# Reading a minibinder interface on a bacterial DUF433 protein

We start with a minibinder of 64 residues, folded into three helices. Its target is a bacterial DUF433 domain-containing protein. The binder lays its first helix along the target's C-terminal helix, brings the loop that follows up to a cluster of arginines, and reaches the very end of the target chain with its third helix.

Here is the target: MQTDINTFITQSPQIRGSRPRIAGTGVTVRRVVNWYKQGFDPEEIADQFGHLTLAQVYAALAYYHANRDEIEQDLEAEERETSLLLQQCVQLAEAA

And here is the starting design: SDEEALAQVIQLSKEILAIKFDMSVEKFESKIENGELLPYQQKAYEDALVAAKNLVDYGAKLKQ

Computed backbone of the complex, before any changes:
Amino acid sequence: MQTDINTFITQSPQIRGSRPRIAGTGVTVRRVVNWYKQGFDPEEIADQFGHLTLAQVYAALAYYHANRDEIEQDLEAEERETSLLLQQCVQLAEAA
Amino acid sequence: SDEEALAQVIQLSKEILAIKFDMSVEKFESKIENGELLPYQQKAYEDALVAAKNLVDYGAKLKQ
């Protein structure tokens, strides 16, 4: 019997904003990609989460490479959101 | 006050980390309280507390 790698990644309207995630977990593809972009190899990434198999990590990375524009746009939106919050932190510290 | 600013910066830091960990800030806060963060999440939270303190202390120096 073969394993269909596409069954490893799912989307649900009510979970993580419909973001692609590893089926059966709350781990999104973008979280795996974020570790990957920091230079962690797939085995190190699996260890960081503690509950992922290497197959699950590779499936997330394969999804990313097949859907780069989607995932990159989501990562850019996250960066904008967190950058605004960081700017608020600086403003609060200066206003104190 | 510096204490009020620190509390607000810590709260915003929790919001940032919750985004990066793909959970609500309420769930993240619950995991902090119950000791349920994964090791790398706990480290990130502790680092964020230090960074918040340093940021507020630096801001206070600029006013002096």

Every structure and outcome we discuss is a computational prediction, judged at the interface, and none is measured.

Along the binder's first helix, Ala5, Gln8, Val9, Leu12, Ile16 and Ile19 face a stretch of the target running from Ala96 back to Glu78. In the loop, the binder's Asp22 forms salt bridges with target Arg30 and Arg31. On the third helix, Tyr40 rests against target Trp35, Leu55 covers target Cys89, Val90 and Ala93, and Lys63 meets the target's tail. Each step makes one mutation in the best design so far, which we call the incumbent, and is compared with it.

## 1. Gln8 to Phe

We change the binder's Gln8 to Phe, and the design ranks far worse. The glutamine, early in the first helix, lies against target Leu92. Pairing that leucine with an aromatic ring sounds reasonable, yet the variant cannot be placed on the target with any confidence. The rigid ring may be hard to accommodate, though we have no reliable contacts to check.

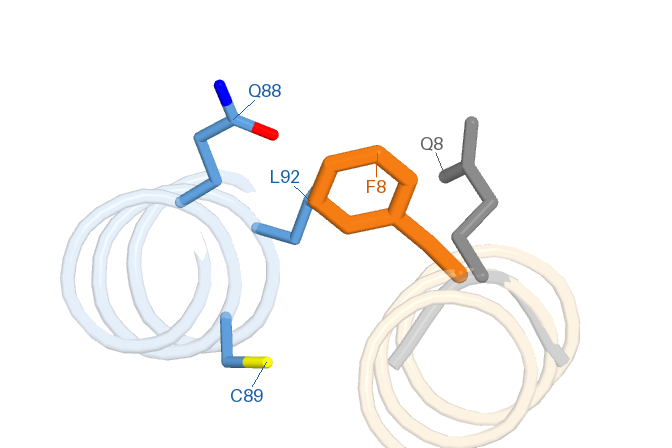
Gln8 to Phe, laid onto the earlier design's pose, with the old side chain in gray, the new one in orange and target Gln88, Cys89 and Leu92 in blue. Only one of the repeated predictions is pictured each time, with dashes for its possible hydrogen bonds; the discussion ignores those that don't recur across predictions.

## 2. Val9 to Tyr

Next door, Val9 goes to Tyr, and computed binding drops sharply. Valine fits a compact hydrophobic group against target Cys89 and Leu92. With tyrosine, the prediction finds no dependable arrangement of the two chains. A likely reading is that a long ring with a polar tip needs more room than this spot offers.

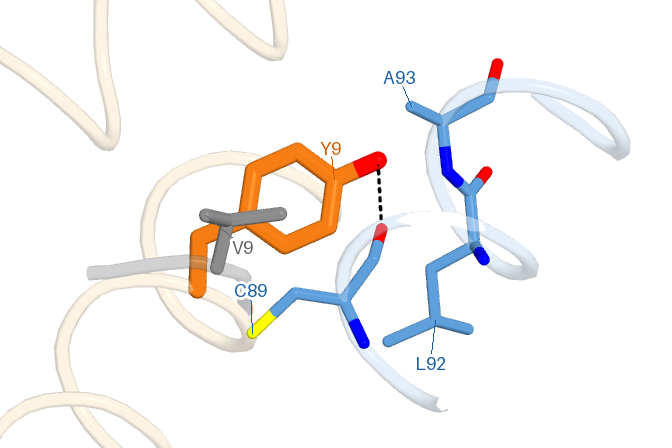
Val9 to Tyr, with target Cys89, Leu92 and Ala93.

## 3. Glu15 to Asp

Shortening Glu15 to Asp leaves the ranking about where it was. This first-helix residue only grazes target Leu85, before and after, and it keeps its negative charge. Farther off, the binder's Lys63 loses its hydrogen bond to the backbone of target Ala95, at no evident cost. The starting design remains the incumbent.

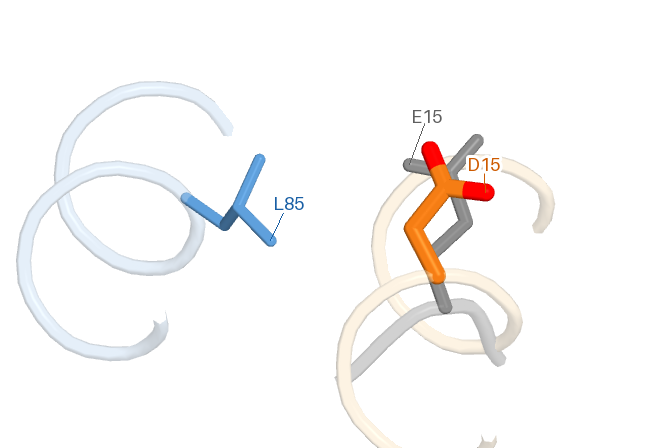
Glu15 to Asp, beside target Leu85.

## 4. Lys63 to Arg

At the end of the third helix we take Lys63 to Arg, for a large predicted gain. Lysine hydrogen-bonds to the backbone of target Glu94, Ala95 and Ala96, and leans on Ala95 and Ala96. Arginine bonds to the backbone of Ala93, Glu94 and Ala96, and still rests against Ala96.

Notice that the charge is the same, while the bonding now reaches further back into the last turn of the target helix. The C-terminal end of a helix exposes carbonyl oxygens, and arginine's broad, flat guanidinium group plausibly meets them with better geometry than lysine's amine does. We carry Arg63 forward in the new incumbent.

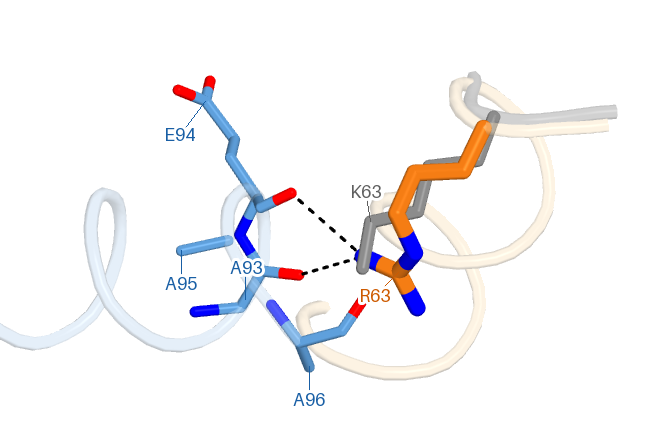
Lys63 to Arg, with target Ala93, Glu94, Ala95 and Ala96.

## 5. Ile19 to Asn

With Ile19 changed to Asn, the variant scores far below the incumbent. Isoleucine, late in the first helix, sits against target Glu78, Glu81 and Thr82, whereas the asparagine variant has no trustworthy binding mode. Those target residues are polar, but their side chains also contain carbon that a hydrophobic group can cover. Asparagine is probably too small and too polar for that job.

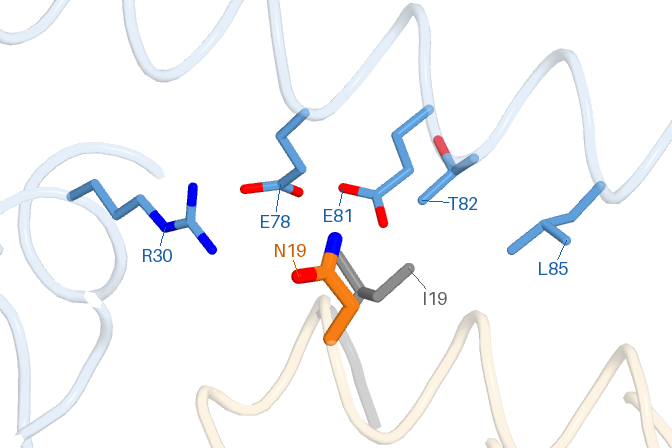
Ile19 to Asn, overlaid on the earlier design's pose, with target Arg30, Glu78, Glu81, Thr82 and Leu85.

## 6. Gln8 to Met

Now Gln8 goes to Met, and the design ranks worse. Methionine touches target Leu92 just as glutamine does, so the contacts do not explain the loss. Unlike phenylalanine, it does preserve a defined complex, perhaps because it shares glutamine's slender, flexible shape. What it lacks is the polar amide, which may be useful if this position is partly exposed to water.

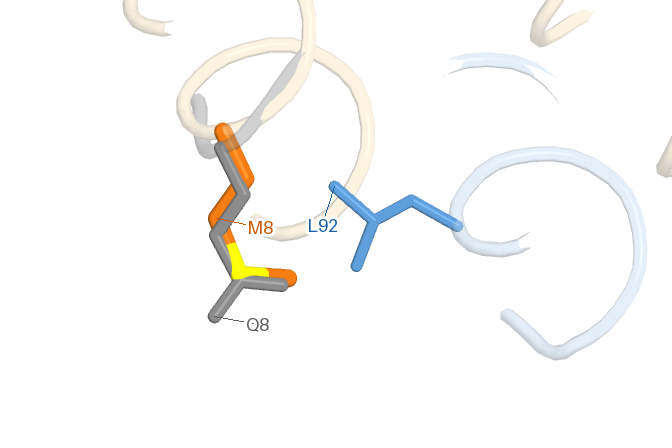
Gln8 to Met, next to target Leu92.

## 7. Leu12 to Phe

Taking Leu12 to Phe brings a large predicted loss. Leucine occupies the middle of the first helix's binding face, against target Gln88 and Cys89. After the mutation, the binder's placement becomes uncertain. Both side chains are hydrophobic, so we suspect shape: a wide, flat ring could keep the two helices from settling together.

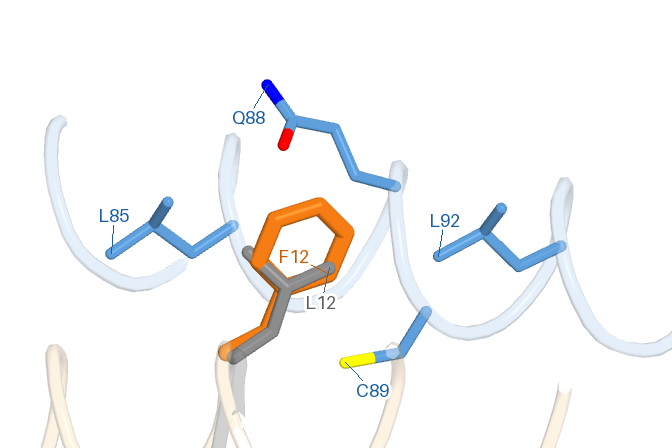
Leu12 to Phe, superimposed on the earlier design's pose, with target Leu85, Gln88, Cys89 and Leu92.

## 8. Ile19 to Leu

Computed binding goes down when we change Ile19 to Leu. Leucine keeps the contacts with target Glu78 and Glu81, and its backbone makes a hydrogen bond to target Arg30. However, it no longer touches target Thr82, and the binder's Ile16 loses its contact with that threonine too.

These two side chains are isomers, so all we have done is move a branch. Together with the asparagine result, this suggests that the site favors a hydrophobic group with the particular shape to cover Thr82.

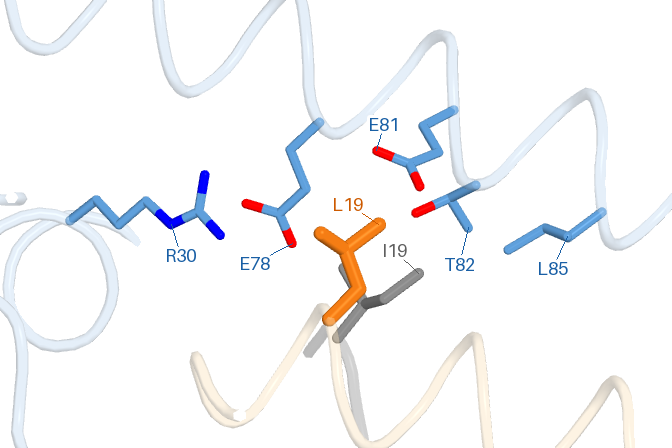
Ile19 to Leu, among target Arg30, Glu78, Glu81, Thr82 and Leu85.

## 9. Gln8 to Tyr

The mutation Gln8 to Tyr ranks far worse than the incumbent. Where glutamine gives a defined contact with target Leu92, tyrosine leaves us without a credible model of the complex. This echoes phenylalanine. Adding a hydroxyl does not rescue the ring, which points toward bulk or rigidity as the difficulty.

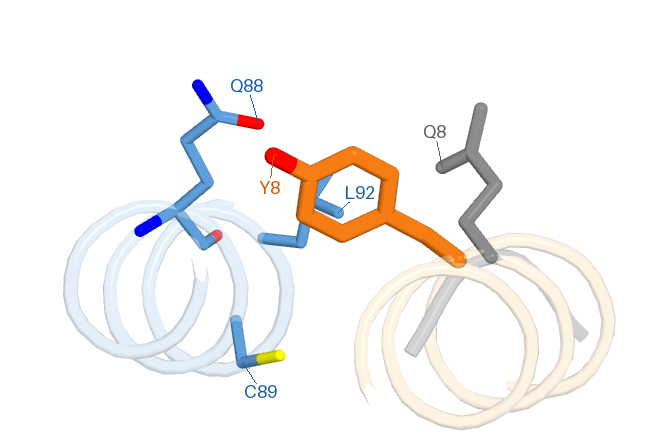
Gln8 to Tyr, laid onto the earlier design's pose, with target Gln88, Cys89 and Leu92.

## 10. Glu15 to Val

We turn Glu15 to Val, and the result is a predicted loss. Either residue just brushes target Leu85, so the contacts offer no explanation. Recall that aspartate is tolerated here. Since neither aspartate nor valine is a particularly good helix former, the difference may lie in keeping a charged, water-friendly group at the edge of the interface.

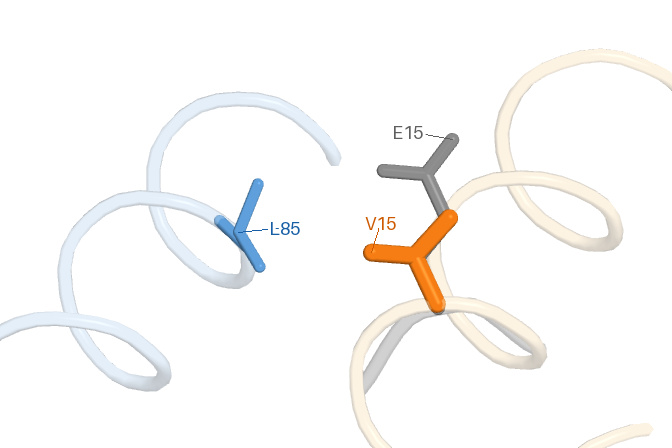
Glu15 to Val, shown with target Leu85.

## 11. Gln8 to Ile

Changing Gln8 to Ile sends computed binding far down. The glutamine's contact with target Leu92 gives way to a complex too uncertain to interpret. Isoleucine has no ring, but it branches right beside the backbone. Across these replacements, flexible methionine costs less than the stiffer side chains, and all trail glutamine, so we infer that both flexibility and polarity help here.

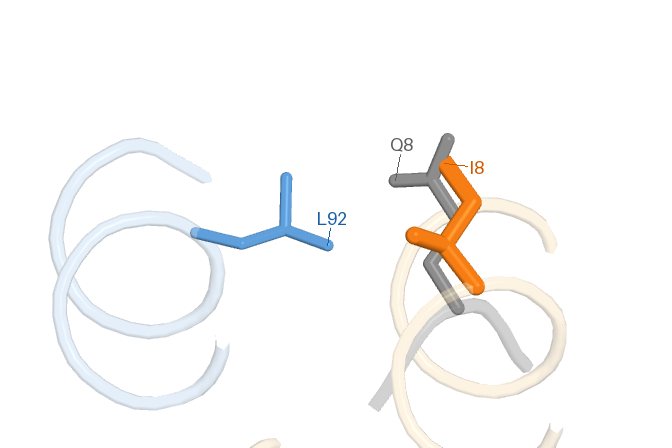
Gln8 to Ile, alongside target Leu92.

## 12. Val9 to Ile

With Val9 changed to Ile, the design scores about level with the incumbent. Isoleucine retains valine's contacts with target Cys89 and Leu92 and extends to target Ala93. It keeps the same branching near the backbone and adds just one carbon, which may be why it is tolerated. The added contact brings no clear benefit, and we keep valine.

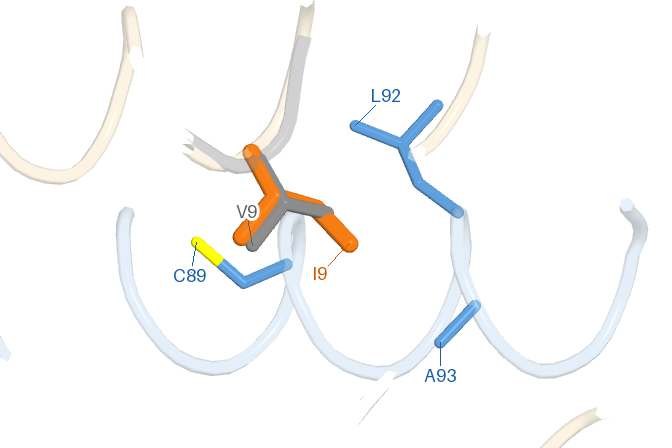
Val9 to Ile, with target Cys89, Leu92 and Ala93.

## 13. Ile19 to Thr

A large predicted loss follows when Ile19 goes to Thr. Isoleucine's seat on target Glu78, Glu81 and Thr82 has no counterpart we can examine, because the variant does not dock convincingly. Threonine branches as isoleucine does, but it is shorter and carries a hydroxyl. Both small polar replacements fare much worse than the incumbent, while leucine costs less, so hydrophobic bulk appears to come first and exact shape second.

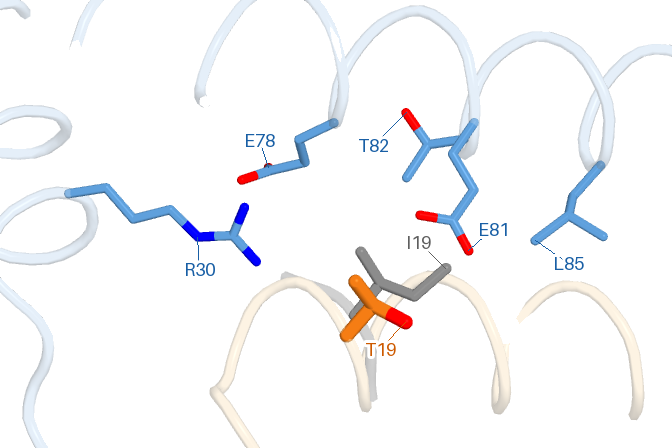
Ile19 to Thr, overlaid on the earlier design's pose, with target Arg30, Glu78, Glu81, Thr82 and Leu85.

## 14. Arg63 to Thr

Back on the third helix, Arg63 to Thr scores below the incumbent. Threonine still hydrogen-bonds to the backbone of target Ala96, but it gives up arginine's bonds to Ala93 and Glu94 and its packing against Ala96. A short, neutral side chain presumably cannot span the end of the target helix. Since lysine also trails arginine, length and charge alone seem not to be the whole story.

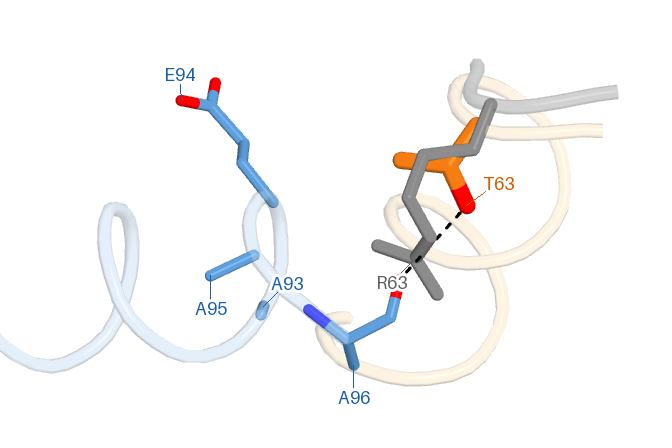
Arg63 to Thr, with target Ala93, Glu94, Ala95 and Ala96.

## 15. Phe21 to Asn

At the end of the first helix we change Phe21 to Asn, and the design ranks better. Phenylalanine has no consistent contact with the target, and asparagine only skims target Arg31. Elsewhere, the binder's Tyr40 picks up a contact with target Gln48, while its Asp22 comes close to target Glu78, a pairing of like charges that would ordinarily be unfavorable.

These mixed changes do not settle the cause. One possibility is that a small polar residue suits the turn out of the helix better than a ring with no partner on the target. Asn21 joins Arg63 in the incumbent.

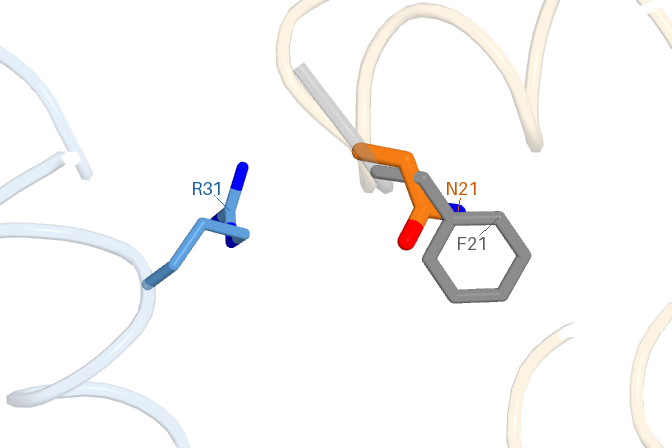
Phe21 to Asn, near target Arg31.

## 16. Val9 to Met

We take Val9 to Met, and computed binding goes down. Methionine keeps valine's contacts with target Cys89 and Leu92 and adds Ala93. Those are the same partners that isoleucine has without penalty, so the partners alone cannot explain the difference. With tyrosine also disfavored, our inference is that this site prefers a compact, branched side chain to a longer or bulkier one.

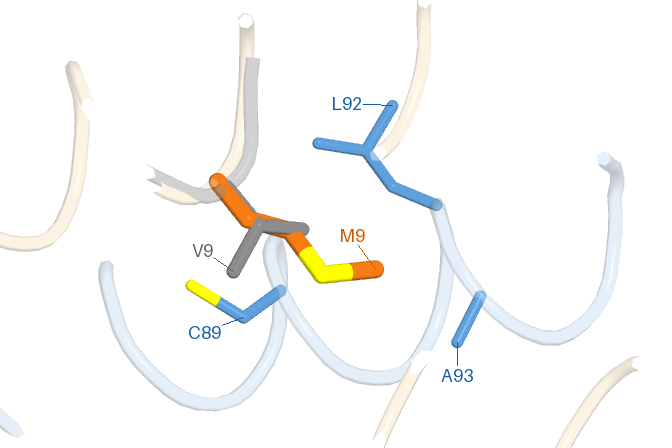
Val9 to Met, with target Cys89, Leu92 and Ala93.

## The resulting design and what the target asks of it

The best design overall is the incumbent from step 15, carrying Lys63 to Arg and Phe21 to Asn. It ranks far better than the start, and its interface is predicted with confidence.

Its sequence is: SDEEALAQVIQLSKEILAIKNDMSVEKFESKIENGELLPYQQKAYEDALVAAKNLVDYGAKLRQ

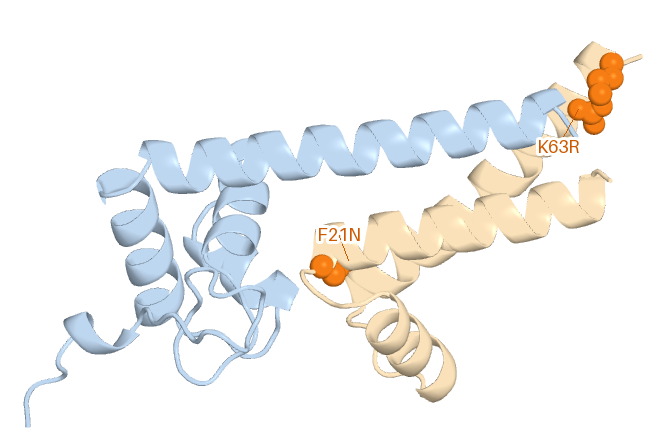
The whole final complex, with the target in pale blue, the binder in pale orange and the changed side chains, Asn21 and Arg63, as orange spheres.

So what does this target want from a binder? Along its C-terminal helix, the predictions favor a closely fitted row of aliphatic side chains. On the binder, that means valine or isoleucine at position 9, leucine at 12 and isoleucine at 19. Ile16 and Leu55 complete that surface, although no step varies them. Where the target helix ends, the predictions favor arginine at binder position 63, donating hydrogen bonds to the exposed backbone.

At the other end of the modelled interface, the binder's Asp22 pairs with target Arg30 and Arg31 and hydrogen-bonds to target Thr28, supported by backbone hydrogen bonds from binder Ile19 and Lys20. The binder's Tyr40 lies against target Trp35, Gln48 and Phe49, and its Leu38 also meets Phe49. An acid for the arginines and hydrophobic cover for the aromatics make chemical sense, but we have no variants to compare.

Around the edges, the predictions favor polar residues on the binder: glutamine at 8, an acid at 15 and asparagine at 21. They argue against hydrophobic replacements at 8 and 15, aromatic rings at 8, 9 and 12, methionine at 9, leucine or small polar residues at 19, and trading away the arginine at 63.